Target, a lipoprotein (possibly just one domain of it): MMKKSLLLLGSCLLTAACSTTQVSTPAPKEVKTAGQLNCSPTELCPSLLVKWNENQKNQLRVDVHLSSSYNFYDINALTFDIDGKRFNYESAQATEKKNVSRLVPKHSTTYFVIPSQFLQEFKNAQNVNVLIKTDKGTIERNMYSPQKQSSVYKNFMQLYQNSK

Starting design, a 91-residue minibinder: DMIKKLAKIVKNYKRKEAKEKIYKYLKEQVDEEYFSKLLKALKNLDKKERKEIIYHWIDKLIFIEDVELTEDELDKLLEIAVEAVNKILEQ

In silico complex, binder last:
């Protein structure tokens, strides 16, 4: 009786050890990529940072960053003009304003929350412009044409392809 | 990766040596597509206008590549970059 009980306990201990390898789920898949619109070297060129993560699959975060030697901006709205069709989004927070150093341009940054399904609107686009509404006017820059693809466009399309 | 190289030089060398290394590196990059286009745009501008555009260029690259610099390191880089680009343009 006791010998059999001892052997059964040993077998239970051995089986308990075999479950240790699958400890954790993988970290959620995330995308965070920065890019610029199509700009000349001498004009104000907005930077856009695209963020997505697996825990919030239905939405994108787009950070908009403006640098200026003279001004801070209040960044209020982001519009995508895709072949004349406009998709308007309002900023998710007040614009953050920073002076990083006495020499560096003034930084103005906010973000927008956009439905992930918006990415399919680029599928057959021939021309995409981005309009950024600020307290000092609207900044319009090209994001995509057949001859000229911004790094912002490439980032958005990479995210779209990875979501199929 | 131009901006990470520039940042490394600024962090690791005193101003005199950093100037020389950054000038030499940027001179090697004159045929890079964007930098070539930047140099052409700056060629006929005065030094004040050049400085502003060069400052925006560096600031933009730091943001895109998420490079961390202290305020003093950033100011040092900005000043050195202006001197280096002007020297390239005046050859």
């Amino acid at each position: 009786m006791m010998k059999k009980s001892l052997l059964l306990l040993g077998s239970c201990l051995l089986t308990a050890a075999c479950s240790t390898t699958q400890v954790s789920t993988p970290a959620p898949k995330e995308v965070k990529t920065a890019g610029q619109l199509n700009c000349s070297p001498t004009e104000l060129c907005p930077s856009l940072l695209v963020k997505w993560n697996e825990n919030q699959k239905n939405q994108l975060r787009v950070d908009v960053h403006l640098s200026s030697s003279y001004n801070f901006y209040d960044i209020n709205a982001l519009t995508f003009d895709i072949d004349g069709k406009r998709f308007n989004y309002e900023s998710a927070q007040a614009t953050e304003k920073k002076n990083v150093s006495r020499l560096v341009p003034k930084h103005s940054t906010t973000y927008f929350v956009i439905p992930s399904q918006f990415l399919q609107e680029f599928k057959n686009a021939q021309n995409v412009n981005v309009l950024i509404k600020t307290d000092k006017g609207t900044i319009e820059r090209n994001m995509y044409s057949p001859q000229k693809q911004s790094s912002v466009y490439k980032n958005f399309m990479q995210l779209y392809q990875n979501s199929k | 990766d131009m901006i990470k190289k520039l940042a490394k030089i600024v962090k690791n060398y005193k101003r005199k040596e950093a100037k020389e290394k950054i000038y030499k590196y940027l001179k090697e990059q004159v045929d890079e597509e964007y930098f070539s286009k930047l140099l052409k745009a700056l060629k006929n501008l005065d030094k004040k206008e050049r400085k502003e555009i060069i400052y925006h260029w560096i600031d933009k690259l730091i943001f895109i590549e998420d490079v961390e610099l202290t305020e003093d390191e950033l100011d040092k880089l900005l000043e050195i970059a202006v001197e280096a680009v002007n020297k390239i343009l005046e050859q």

The site spans target strands (A34 to Q36, S47, H65, S67, S68, H107) and loops (P41, T42, C45, S69, Y70, V100 to P105, K148). The binder lays helix 4 across it, flanked by helices 3 and 5. All structures here are computed, and the binding outcomes are judged from their interfaces, with nothing measured.

Round 1 tries F63T and D75M. Binder F63 rests on target S47 and H65, while D75 hydrogen-bonds to target S101 and leans on L103. The pair ranks far worse than the start. No reliable pose emerges, and the lost ring or the lost hydrogen bond could be responsible.

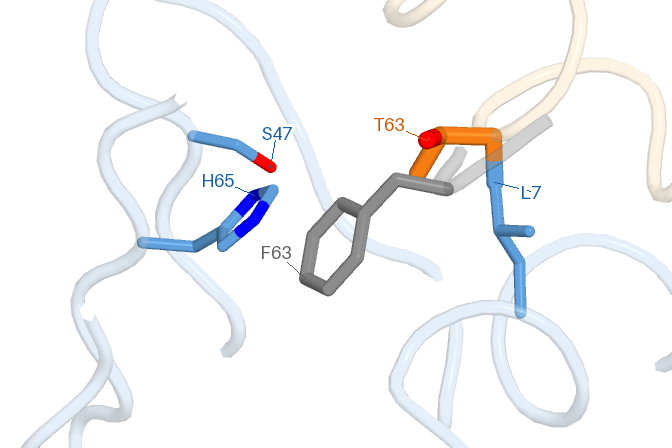
F63T near target S47 and H65, with the old side chain gray, the new one orange and target residues blue. Throughout, dashed lines are the polar contacts of just the one model drawn; the text counts only contacts that most of the models share.

Round 2 brings H56N and L78M, where the old residues touch target P105 and L103 respectively. Computed binding goes up sharply, and this becomes the best design so far. N56 keeps P105 and hydrogen-bonds to target S67 and S69, while M78 extends to V104. A small amide plausibly suits the serines and a flexible methionine the nonpolar loop, but their shares cannot be separated.

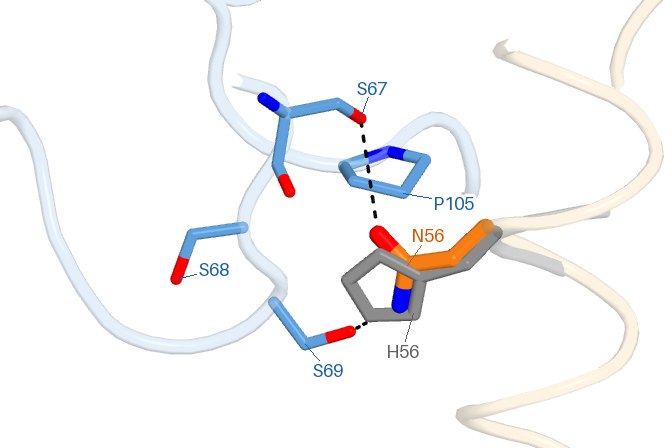
H56N with target S67, S68, S69 and P105.

In round 3 the mutations are D66L and E79N. D66 only grazes target K32, whereas E79 now forms a salt bridge with target R102 and lies against L103. Predicted binding is much weaker. L66 stays marginal, and the short, neutral N79 loses the bridge and most of its contact, probably the larger cost.

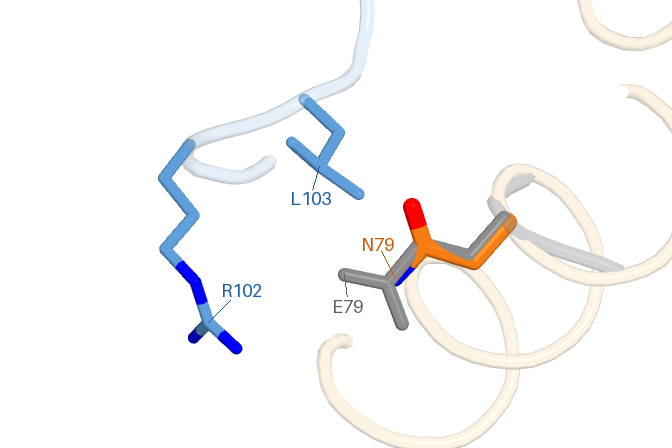
E79N beside target R102 and L103.

Round 4 pairs Y55D with F63T. Y55 covers target L103 and P105, and F63 covers A34, S47 and H65. The design comes out far behind in the prediction, without a trustworthy pose. Trading both rings for small polar groups likely strips away too much packing.

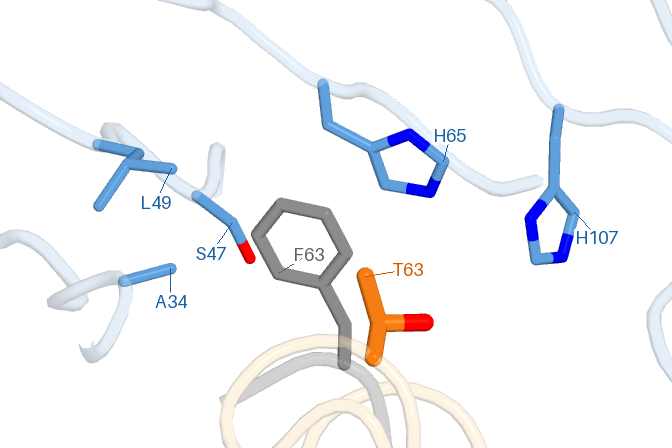
F63T among target A34, S47, L49, H65 and H107.

Round 5 tests A41G and E71R. Binder A41 sits on target P41, and E71 on target V100 and S101. This is a much poorer predicted binder. R71 finds the V100 backbone, but G41 gives up the proline and only brushes T42. Glycine may also loosen helix 3, and the charge reversal could contribute.

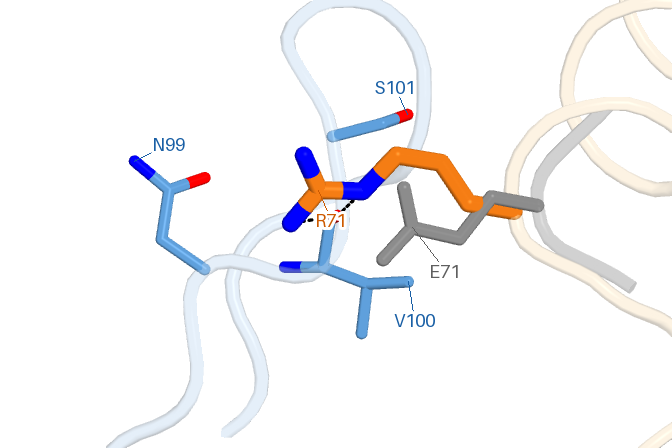
E71R with target N99, V100 and S101.

Round 6 introduces Y55R and K60R, replacing a ring on target L103 and P105 and a lysine against Q36. It ranks better, and both mutations are carried forward. R55 keeps the tyrosine's partners, presumably through its long aliphatic stem. R60 hydrogen-bonds to target Q36 and reaches C45, a plausible source of the gain, though not an isolated one.

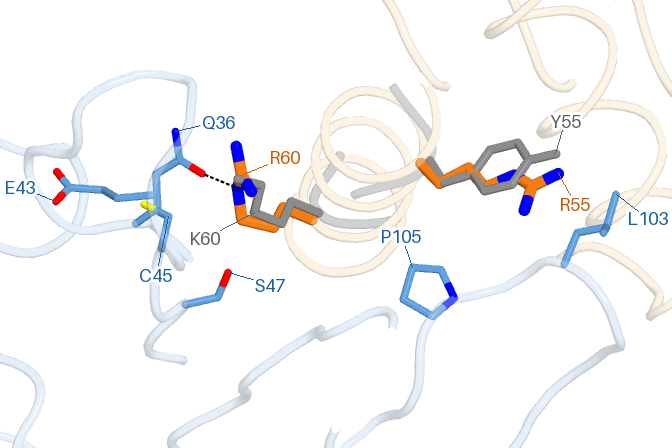
K60R and Y55R with target Q36, C45, L103 and P105.

Round 7 makes A41L and I53M, at residues touching target P41 and T42 respectively. Computed binding drops steeply. L41 contacts both and M53 keeps T42, yet binder R60 loses its hydrogen bond to target Q36, and D75 its bond to the L103 backbone. The added bulk may shift the binder.

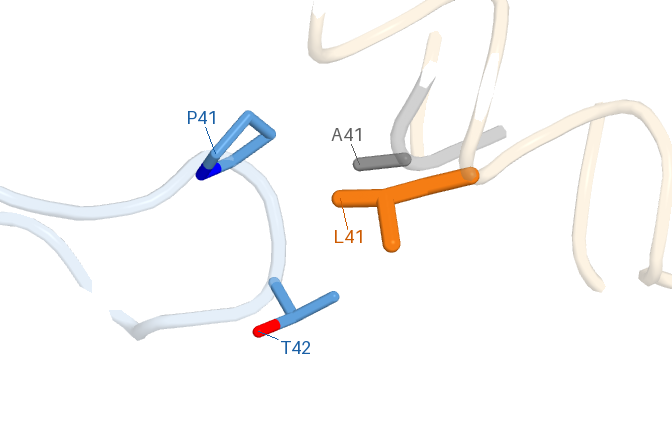
A41L against target P41 and T42.

Round 8 combines R55Y with I64A. R55 lies on target L103 and P105, and I64 spans A34, G35 and Q36. The result ranks far worse. Y55 keeps the same partners, but A64 hardly reaches the strand and R60's hydrogen bond disappears. Alanine is probably too small, although undoing R55 may also matter.

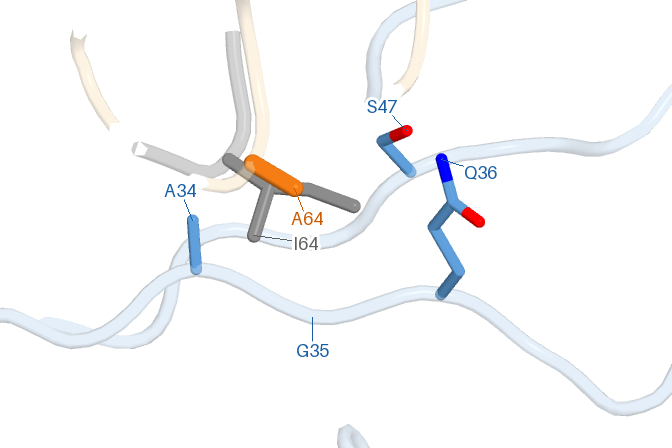
I64A facing target A34, G35, Q36 and S47.

Round 9 takes R55Y with M78I. Both old residues touch target L103, with R55 also on P105 and M78 on V104. Predicted binding is far weaker. Y55 adds a hydrogen bond to the V104 backbone, but I78 has no lasting contact. Isoleucine, branched close to the backbone, may lack the reach.

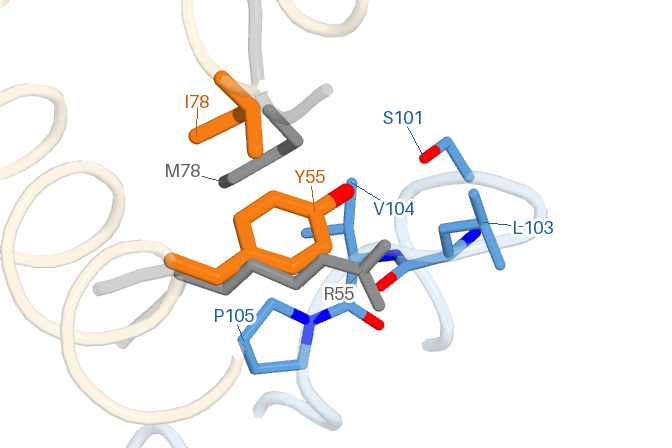
R55Y and M78I with target S101, L103, V104 and P105.

Round 10 tries R60Y and I64V. R60 bonds to target Q36 and touches C45, beside I64 on A34 to Q36. The pair comes out behind in the prediction. Y60 lies on Q36 and S47 without the hydrogen bond, and V64 keeps only A34, so the hold on this strand seems looser.

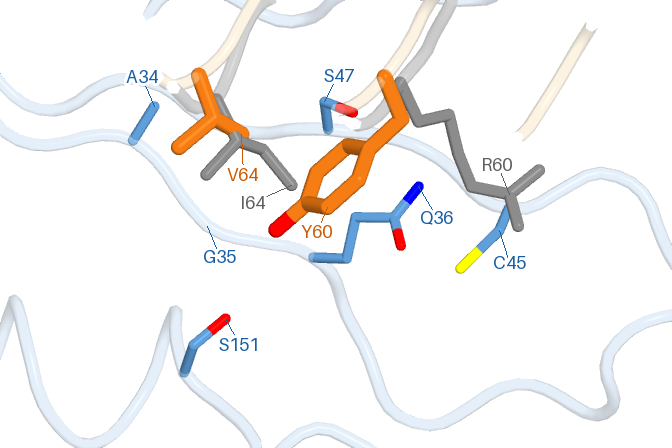
R60Y and I64V with target A34, G35, Q36 and S47.

Round 11 has N56F and D59V. N56 touches target P105, while D59 hydrogen-bonds to S67 and H107 and also meets P105. The design ranks far worse and cannot be placed with confidence. Nonpolar replacements may leave the target's polar groups without partners.

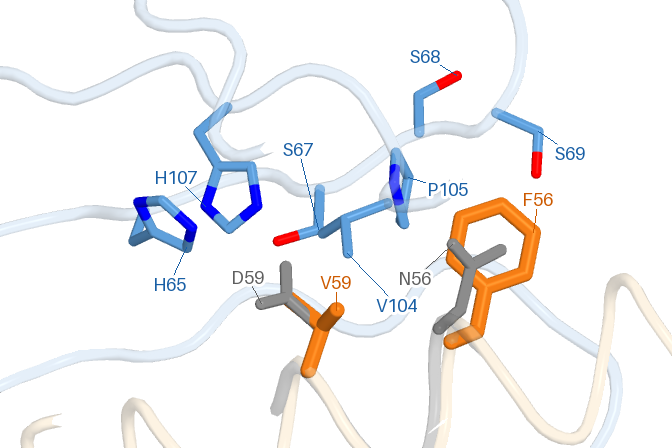
D59V and N56F near target S67, S69, P105 and H107.

Round 12 combines D59N and R60Y, changing the hydrogen-bond partners of target S67, H107 and Q36. It is a far poorer predicted binder, again with no dependable pose. Y60 allowed a pose in round 10, which casts suspicion on N59 or the combination, despite asparagine's resemblance to aspartate.

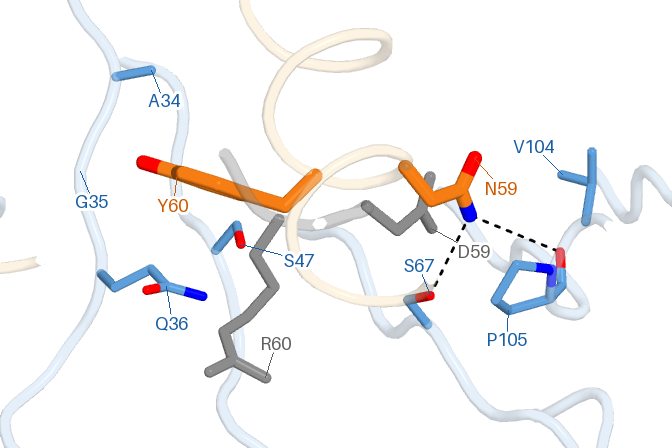
D59N and R60Y near target Q36, S47, S67 and P105.

Round 13 tests D59Y and L74I. D59 bonds to target S67 and H107, and L74 touches V104. Computed binding goes down. I74 keeps its contact, while Y59 lies against V100, V104 and H107 with neither hydrogen bond. The long ring may simply fit poorly beside S67.

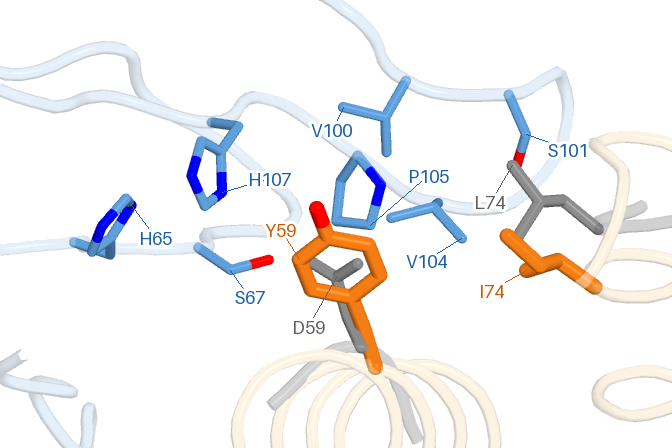
D59Y and L74I with target S67, V100, V104 and H107.

Round 14 makes E71N and M78L, where E71 touches target S101 and M78 touches L103 and V104. The ranking is about the same, and neither is kept. N71 only skims V100, while L78 retains both partners. Leucine apparently has the reach that isoleucine lacked, so methionine alone may not explain round 2.

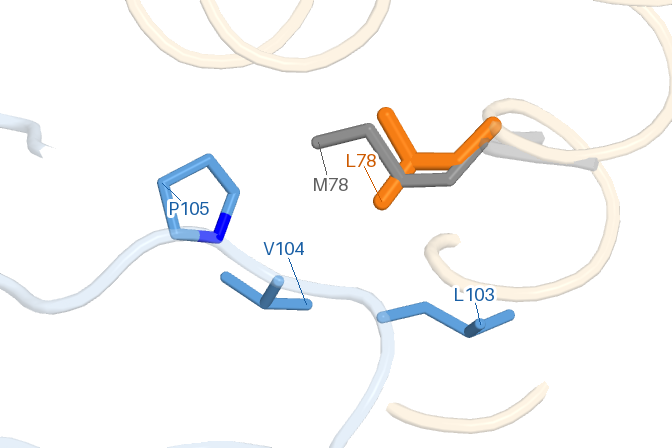
M78L against target L103, V104 and P105.

Round 15 brings R55Q and F63K. R55 rests on target L103 and P105, and F63 now on A34, S47, L49 and H65. Predicted binding is weaker. Q55 scarcely reaches its partners and K63 keeps only H65, suggesting that these polar replacements offer too little nonpolar surface.

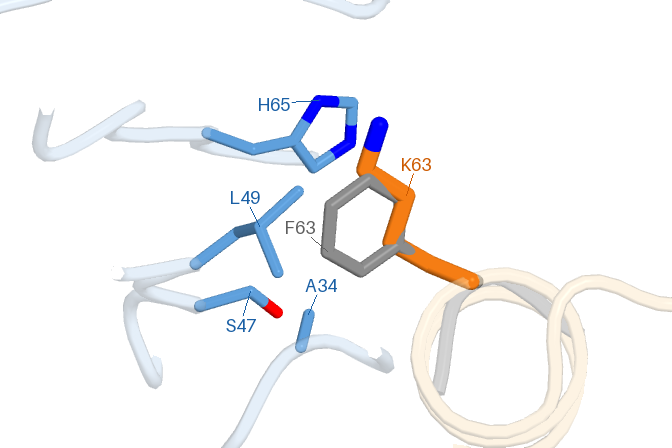
F63K with target A34, S47, L49 and H65.

Round 16 pairs N56H with I64V, at residues touching target P105 and A34 to Q36 respectively. Computed binding is essentially unchanged, so the best design so far stands. H56 keeps P105 and hydrogen-bonds to S69, and V64 holds G35 and Q36. Both look tolerable, which points toward R60Y in round 10 and leaves the credit for round 2 unresolved.

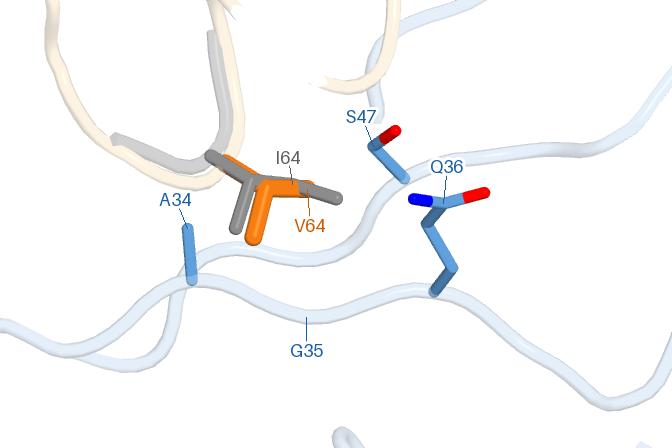
I64V beside target A34, G35, Q36 and S47.

Round 17 tries F63S and I64L. F63 covers target A34, S47, L49 and H65, and I64 covers A34 to Q36. This ranks worse. L64 preserves its contacts while S63 merely grazes A34, so the lost bulk at 63 is the likelier cause.

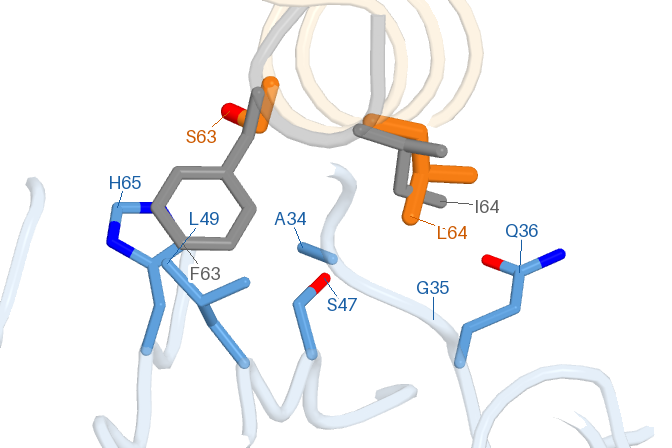
I64L and F63S with target A34, Q36, S47 and H65.

Round 18 combines D59H and F63I. D59 bonds to target S67 and H107, next to F63 on A34, S47, L49 and H65. The pair comes out ahead in the prediction and is kept. H59 retains the S67 hydrogen bond and lies against P105 and H107, while I63 settles on H65 and H107. The two may fit around H107 well together, though the contacts, several of which vanish, do not clearly explain the gain.

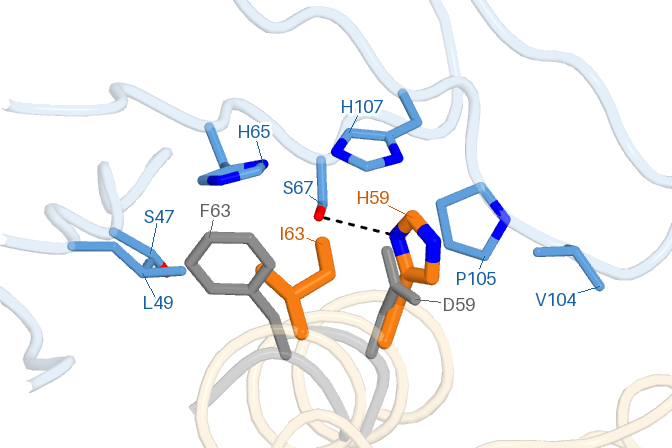
D59H and F63I with target H65, S67, P105 and H107.

That design is the best overall. It carries Y55R, H56N, D59H, K60R, F63I and L78M, has a confidently modelled interface, and is a far better predicted binder than the start.

Final design: DMIKKLAKIVKNYKRKEAKEKIYKYLKEQVDEEYFSKLLKALKNLDKKERKEIIRNWIHRLIIIEDVELTEDELDKLMEIAVEAVNKILEQ

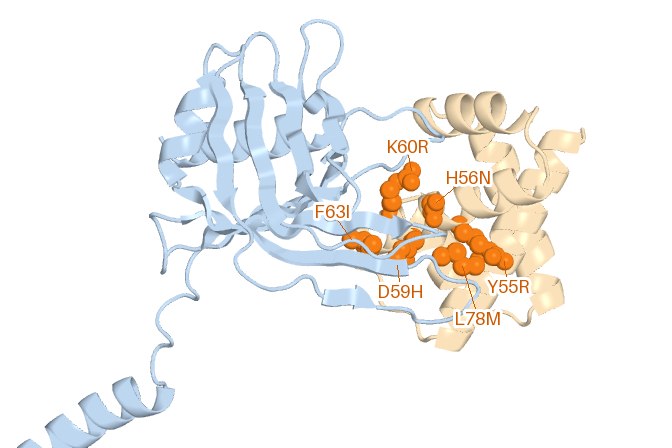
The final complex, target pale blue and binder pale orange, with side chains that differ from the start as orange spheres.

Since every round changes a pair, single-position preferences remain inferences. Along helix 4, the predictions favor arginine at 55 over target L103 and P105, asparagine or histidine at 56 near S69, histidine or aspartate at 59 to bond with S67, and arginine at 60 for Q36. They favor substantial hydrophobic side chains at 63 (isoleucine or phenylalanine against target H65) and 64 (isoleucine, or perhaps valine, against A34 to Q36). On the flanks, they favor alanine at 41 against target P41, methionine or leucine at 78 on L103 and V104, and keeping binder D75 and E79 beside that loop.

The predictions argue against small polar residues or lysine at 63, aspartate or glutamine at 55, valine, asparagine or tyrosine at 59, tyrosine at 60, alanine at 64, isoleucine at 78, and glycine or leucine at 41.